# Mutating a minibinder against a YezG family immunity protein

An aspartate in a loop between two strands is the landmark of this site on the target, a YezG family immunity protein from Gimesia. In the starting model, a 63-residue minibinder reached it with a loop, a helix and its own C-terminus. Structures and outcomes here were all computed, by comparing predicted interfaces, and none was measured.

Target sequence: MIEGIEQFYQEVADSIQDAIPEEWVTARMEGVFYRDSILYLGEYTRKADGVARSFTTNEQGRSAFKGIRELFGNAEQSLWGRAIFELNAEGKFDMKLDYDDCDEDGYAIYDEERESKEIEERHRRLTR

Starting binder: MSLKEEIAELFKEFIEESESGNSETSRKFIKQLSKASLEFVDELFEDLEDAEEYFSGVVIVPL

Predicted structure:
Amino acid sequence: MIEGIEQFYQEVADSIQDAIPEEWVTARMEGVFYRDSILYLGEYTRKADGVARSFTTNEQGRSAFKGIRELFGNAEQSLWGRAIFELNAEGKFDMKLDYDDCDEDGYAIYDEERESKEIEERHRRLTR
Amino acid sequence: MSLKEEIAELFKEFIEESESGNSETSRKFIKQLSKASLEFVDELFEDLEDAEEYFSGVVIVPL
């Protein structure tokens, strides 16, 4: 466990709870670190009917998410360009790291075919 | 005006805004996402508010 990382995990989790506007069961916050920008995606499942919805990540969550990646770099760990922070309403979380399709410095490489697959999966989660 | 036409106009505005203030990668992503989403408008959105919420879940921070 990287020193200081638990505080950032808690900050991401707190930010998600604060940002979602209704009762929910599961949530996910994805971060993609391109060389020129960071993409953040917020999704949750609504408690009332289990329908997947989007939420706007807040500054605390984005800053903490970025802080997690910075800790990996400071600890001389391999850097990932993509990750998904998953959280349930009981406060249990998991962070899935993705080292694929990244350059030598850990930045995600934009590839239209890969992004098409990611968008298709997102649409399947959000289809009504 | 139909719901699909209203959503197409919203996506057009979203793309135009991204071209004026975002990085090259973010412009590519927004364009790709918008085009893909228009192929599934009836499955993804019941109204304009749903489409606005969908894109509100995408936050891009330039470096």

That aspartate was the target's D36. The binder's terminal strand paired with the neighbouring target strand at I38 and Y40, while its second and third helices covered the target's Y110 and its helix bearing I119, H123 and L126. Every mutation below was in the binder, and each variant was compared with the working design, the best one up to that point.

## E53Q and S56D

Binder E53 formed a salt bridge with target R53, and the backbone of S56 hydrogen-bonded to target T56. Mutating both was predicted to be very damaging. The variant could not be placed reliably, perhaps because glutamine gave up the charge pairing, although the new aspartate may also have mattered.

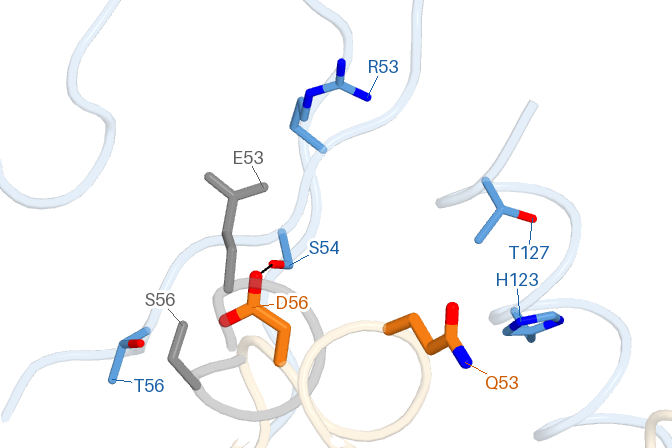
S56D and E53Q near target R53, S54 and T56, with old side chains in gray, new ones in orange and target residues in blue. Throughout, dashed lines are the polar contacts of just the one model drawn; some don't hold up in repeat predictions, and the text doesn't count them.

## S26T and V61H

Binder S26 only grazed target S37, whereas V61 paired its backbone with target I38 and rested against Y40. The modelled interaction became much weaker, and no dependable binding mode emerged. Histidine is more polar than valine and less inclined to form strands, which makes V61H a plausible suspect.

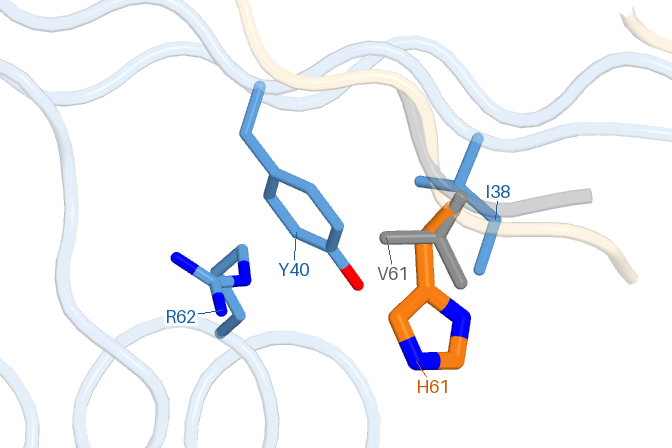
V61H beside target I38, Y40 and R62.

## K28W, F29V and P62H

Binder K28 and F29 both leaned on target Y110, F29 also reached L39, and P62 brushed the D36 loop. These mutations were predicted to be severely damaging, leaving the binder's position uncertain. Valine may have underfilled the phenylalanine's space, but its effect could not be separated from the others.

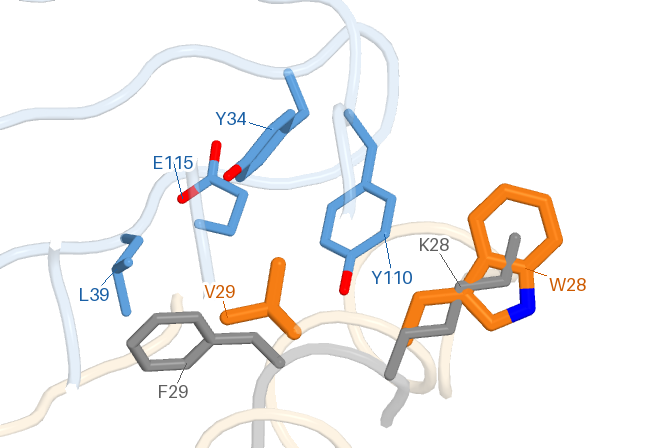
K28W and F29V with target Y34, L39, Y110 and E115.

## Y54L and P62S

Binder Y54 hydrogen-bonded to target R122 and H123 and lay against L126, while P62 contributed little contact. The pair was predicted to be tolerated, with no real gain, so the working design stayed. Leucine only skimmed the target helix, suggesting that the tyrosine's hydrogen bonds were dispensable in this setting.

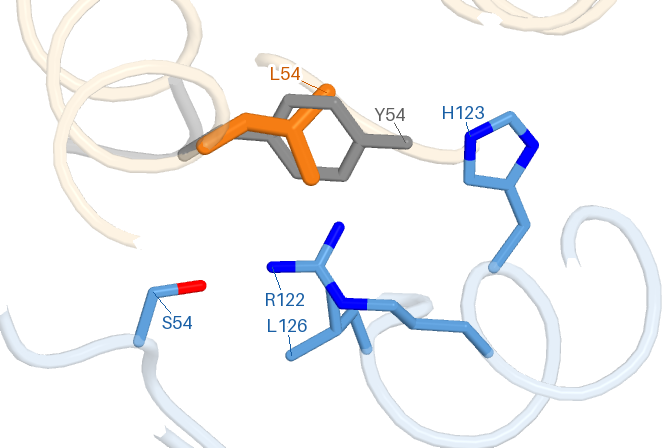
Y54L facing target R122, H123 and L126.

## S23P and V59L

Binder S23 hydrogen-bonded to target D36 and S37, and V59 paired with target Y40 and touched R62. A much weaker modelled interaction followed, with no trustworthy placement. Proline has neither a hydroxyl nor a backbone NH to offer an aspartate, which could explain the loss.

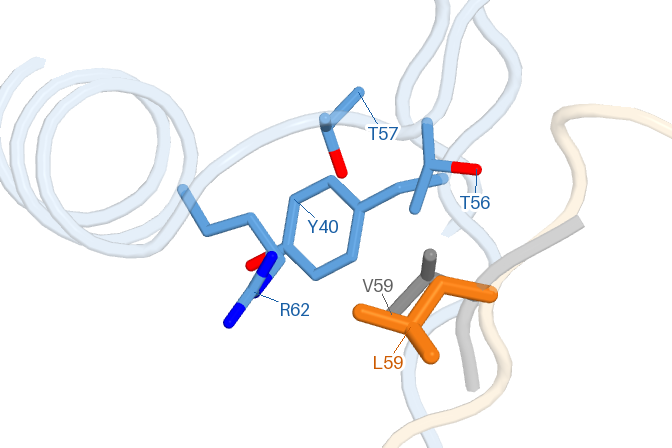
V59L near target Y40, T56 and R62.

## L33Q, E43R and V59L

Binder L33 sat against target I119, E43 made a backbone hydrogen bond with target R128, and V59 paired with Y40. Together the mutations were predicted to be damaging. L59 kept valine's contacts, pointing back to S23P as the likelier problem in the previous variant. Q33 gained a hydrogen bond to target R122, but binder Y54 lost its own, and R43 hardly reached the target. Placing a polar amide against I119 may also have been costly.

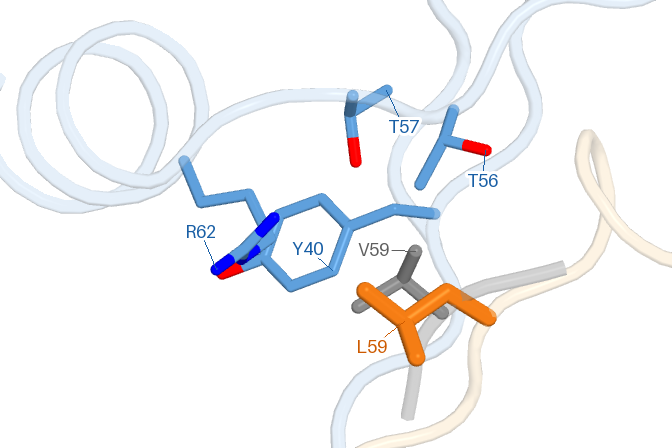
V59L alongside target Y40, T57 and R62.

## S23D and E46K

Binder S23 bonded to the target's D36 loop, and E46 touched target R128. Here the modelled interaction weakened sharply. The binder shifted, neither new residue held a contact, and binder E24 and T25 lost their backbone bonds to D36. Both mutations put like charges near each other, so repulsion was a reasonable explanation.

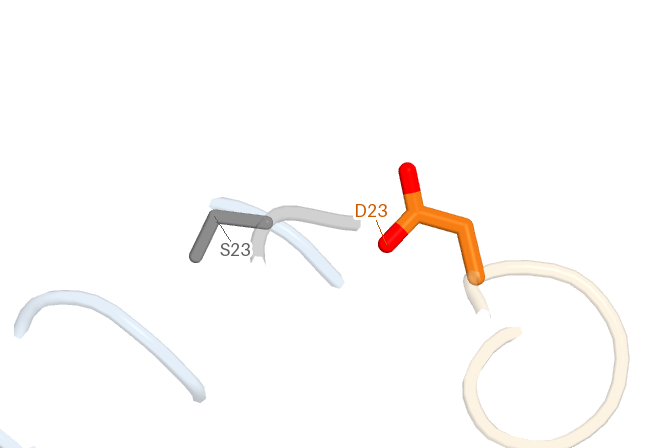
S23D with the old binder laid onto the new pose, where no target residue is close enough to be drawn.

## I60M and L63Y

Binder I60 rested on target L39, while L63 bonded to the backbone of target D36 and touched S37 and I38. The prediction was heavily damaging. Both new side chains reached further, Y63 as far as target F33 and Y107, but the binder moved and S23 and E24 lost their bonds to D36. The added bulk apparently cost more than its contacts returned.

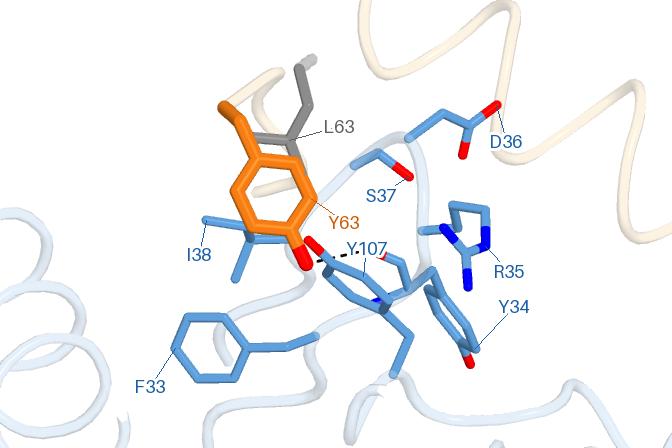
L63Y among target F33, Y34, D36, I38 and Y107.

## T25K, S26H and E53Q

Binder T25 hydrogen-bonded to target D36 and nestled against Y34 and Y110. S26 lay at the interface's edge, and E53 paired with target R53. The modelled interaction was far weaker, with no convincing arrangement. Lysine could complement D36 in charge, but may have been too long for the threonine's niche, and the salt-bridging glutamate was again removed.

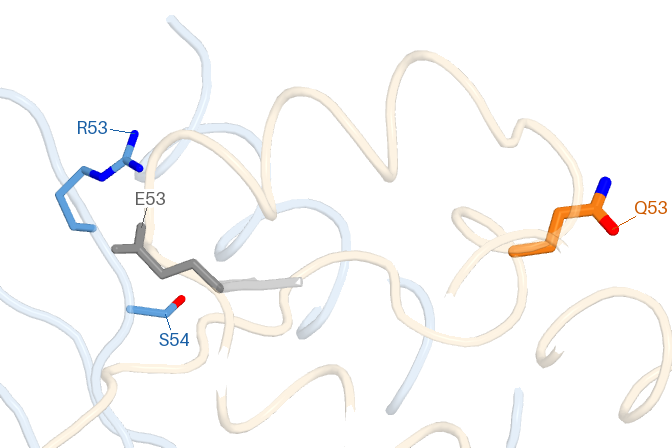
E53Q near target R53 and S54, with the variant laid onto the earlier design's pose.

## S23D, F29L and L44Y

Binder S23 bonded to target D36, F29 covered L39 and Y110, and L44 met target H123 and L126. This combination was predicted to be strongly damaging, and its placement was unreliable. The result fitted an acid being unwelcome beside D36, though the other mutations disturbed separate patches.

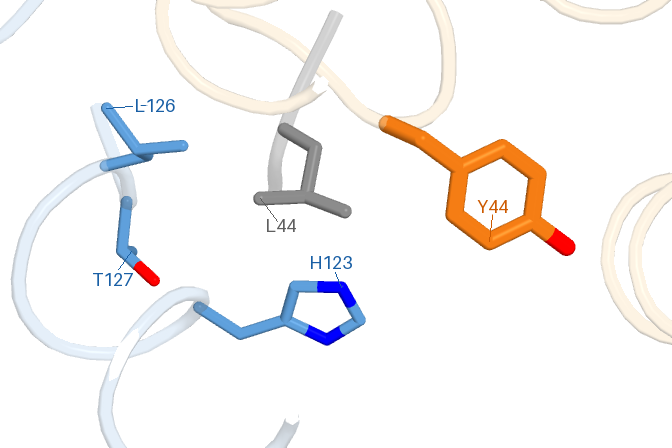
L44Y near target H123, L126 and T127, with the variant laid onto the earlier design's pose.

## F11L and L63Q

Binder F11 had no lasting target contact, and L63 lay along target D36, S37 and I38. The modelled interaction got stronger, and this became the working design. Q63 kept leucine's contacts and added a hydrogen bond to the backbone of target Y34. Binder S26 also bonded to target S37, while some contacts near the target's C-terminus faded. A slender amide probably suited the loop, but L11 could have helped indirectly.

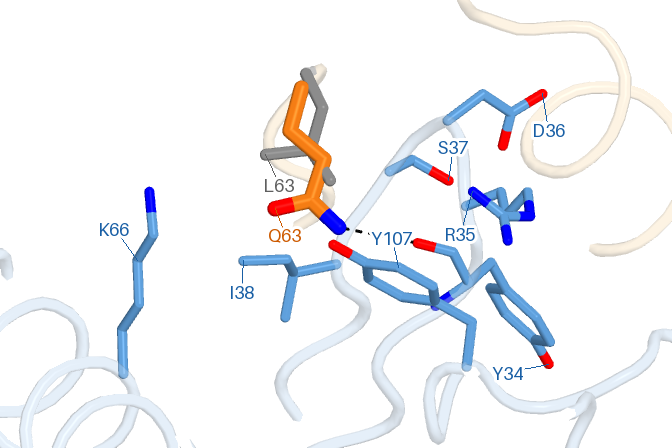
L63Q beside target Y34, D36, S37 and I38.

## S23T, F40N and F45Y

Of these binder residues, only S23 engaged the target steadily, through D36 and S37. The mutations were predicted to be highly damaging. T23 still touched D36 but lost the hydrogen bonds, and the binder's salt bridges to target R53 disappeared. Threonine's methyl may have misdirected its hydroxyl, or N40 may have unsettled the binder's own packing.

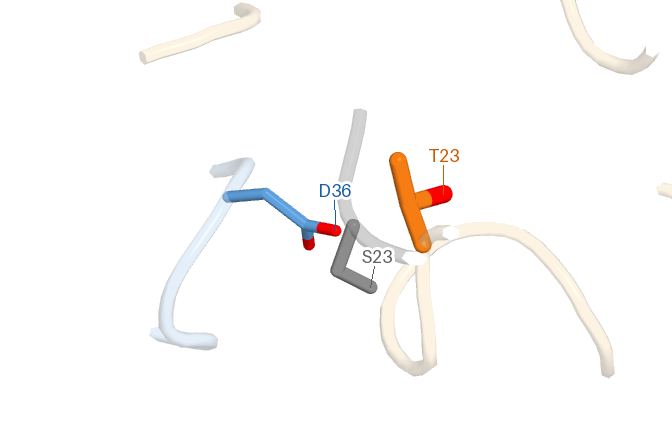
S23T near target D36, with the old binder laid onto the new pose.

## F14Y, E24K and V58I

Binder F14 was away from the interface, E24 bonded to target D36 through its backbone, and V58 touched target L41. The modelled interaction was essentially unchanged, and the mutations were not kept. K24 and I58 reproduced the old contacts, which made sense for a backbone bond and a conservative hydrophobic swap.

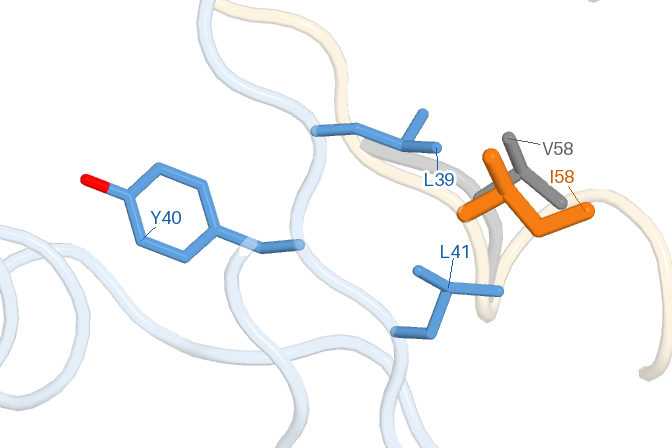
V58I next to target L39, Y40 and L41.

## E24K, F29Y and G57S

Binder E24 held its backbone bond to target D36, F29 now touched L39, Y110 and I119, and G57 hovered near target F55 and T56. This set was predicted to be very damaging. S57 gained a hydrogen bond to target S54, but the binder shifted, K24 and Y29 made no sustained contact, and S23 left the D36 loop. The contacts did not reveal which mutation started the move.

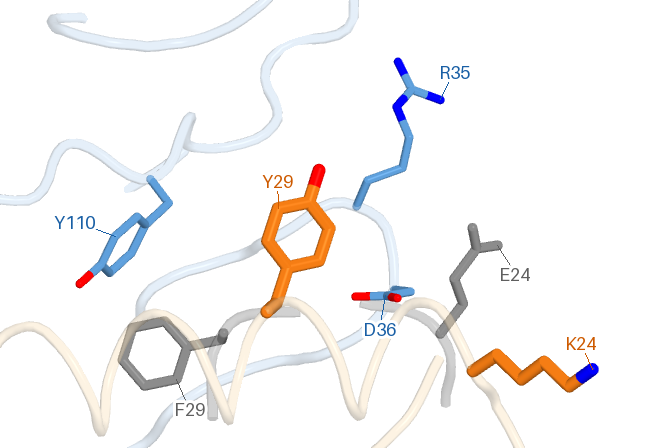
F29Y and E24K with target R35, D36 and Y110, the old binder laid onto the new pose.

## F29Y, G57S and Q63M

Binder F29 lay against target L39, Y110 and I119, G57 made only glancing contact, and Q63 bonded to the backbones of target Y34 and D36. The combination was predicted to be advantageous and became the working design.

Y29 retained the aromatic contacts, while S57 hydrogen-bonded to target S54 and settled against F55 and T56. M63 gave up the Y34 bond but reached target Y107. Serine plausibly filled space that glycine left empty, though no mutation could take sole credit. The contrast with the previous variant suggested that K24, or the residue at 63, influenced whether the binder stayed seated.

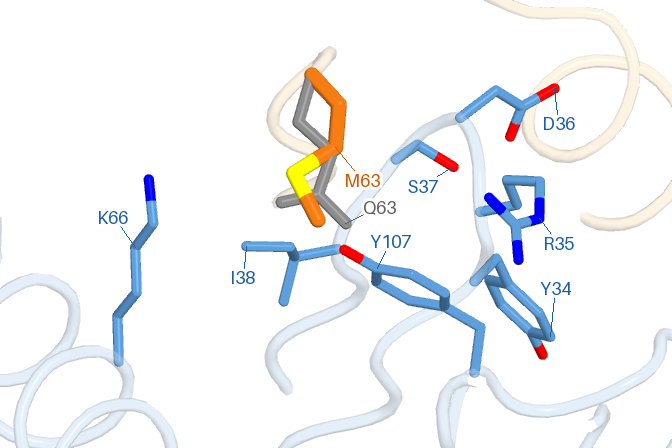
Q63M among target Y34, D36, S37, I38 and Y107.

## E24K and A36V

Binder E24 made its backbone bond to target D36, and A36 just skirted target I119 and H123. The modelled interaction became far weaker. The binder shifted, both new residues were left without stable contacts, and S23 again lost the loop. Valine may have crowded the helices, but the shift also resembled the earlier one involving K24.

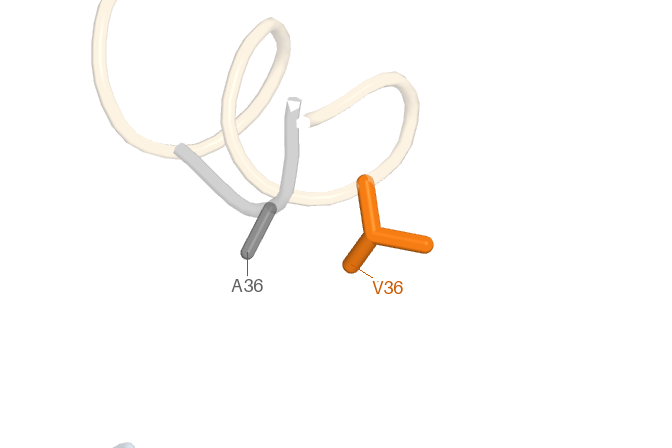
A36V with the old binder laid onto the new pose and no target residue near enough to be drawn.

## L44F and V58I

Binder L44 contacted target H123 and L126, and V58 contacted L41. Enlarging both was predicted to be damaging. Each kept its partners, but binder S23 and S57 fitted less closely against target D36 and T56. Since V58I had appeared in a tolerated variant, the phenylalanine's bulk was the likelier cause.

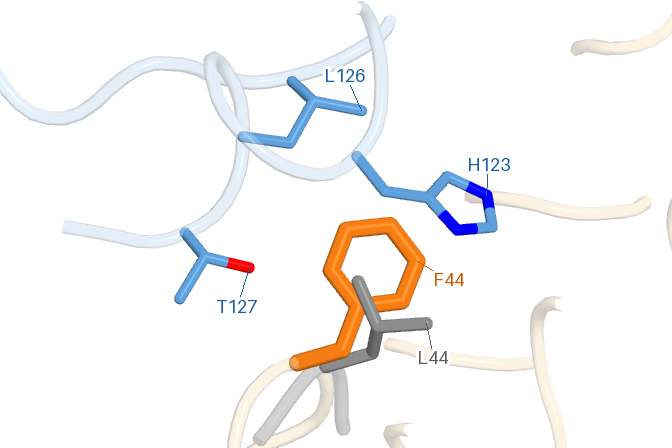
L44F against target H123, L126 and T127.

## Y54I and M63Q

Binder Y54 hydrogen-bonded to target H123 and touched L126, while M63 stretched to target Y107. The result was a much weaker modelled interaction. I54 kept only L126, and Q63 traded Y107 for the Y34 backbone bond. Glutamine had served an earlier working design, so suspicion fell on Y54I. Because leucine had been tolerated there, isoleucine's β-branching in a helix, or the changed background, may have mattered more than the lost hydroxyl.

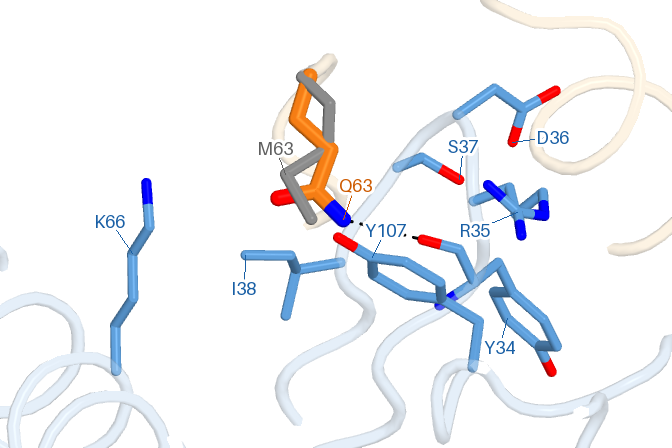
M63Q near target Y34, D36, I38 and Y107.

## K12E and E24K

Binder K12 made no consistent target contact, and E24 had its backbone bond to target D36. These charge reversals were predicted to be severely damaging. The binder shifted, K24 lost its contact, and S23 let go of D36 and S37. E24K had thus accompanied repeated shifts but also a tolerated variant, so its risk seemed to depend on context.

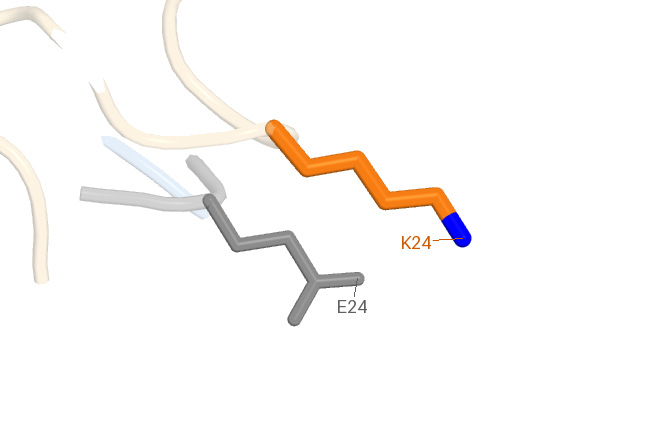
E24K with the old binder laid onto the new pose, no target residue being close enough to draw.

## What the predictions favor

The best design carried F11L, F29Y, G57S and L63M. Its interface was modelled with confidence, and its predicted interaction was stronger than that of the start.

Final binder: MSLKEEIAELLKEFIEESESGNSETSRKYIKQLSKASLEFVDELFEDLEDAEEYFSSVVIVPM

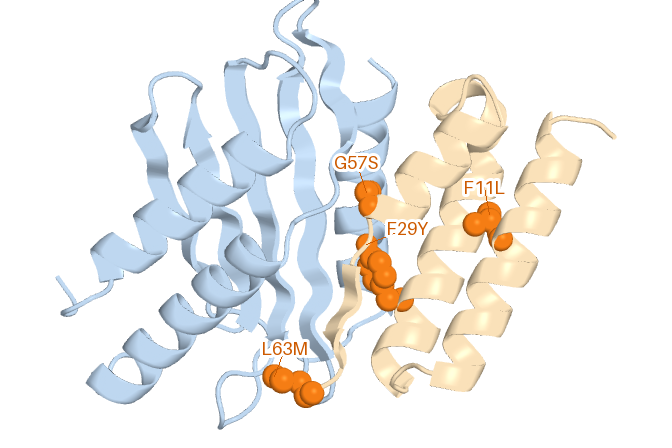
The final complex, target in pale blue and binder in pale orange, with side chains that differ from the start as orange spheres.

Mutations always came in groups, so preferences at single positions remained inferences. Above all, the predictions favored holding the target's D36 loop with small hydroxyl side chains, binder S23 and T25, and the backbone of E24. Every variant that shifted lost hydrogen bonds there.

Along the target's I38 to L41 strand, they favored backbone pairing and compact hydrophobic residues at binder 58 to 61, followed by a flexible methionine or glutamine at 63. The target's L39, Y110 and I119 patch suited an aromatic ring at binder 29, with leucine at 33. Near target H123 and L126, the best design retained L44 and Y54, while E53 paired with target R53 and S57 bonded to target S54.

The predictions argued against replacing binder S23, neutralizing E53, putting lysine at 24, or adding aromatic bulk at 44 or 63. Extra contacts did not appear to compensate for losing the D36 loop.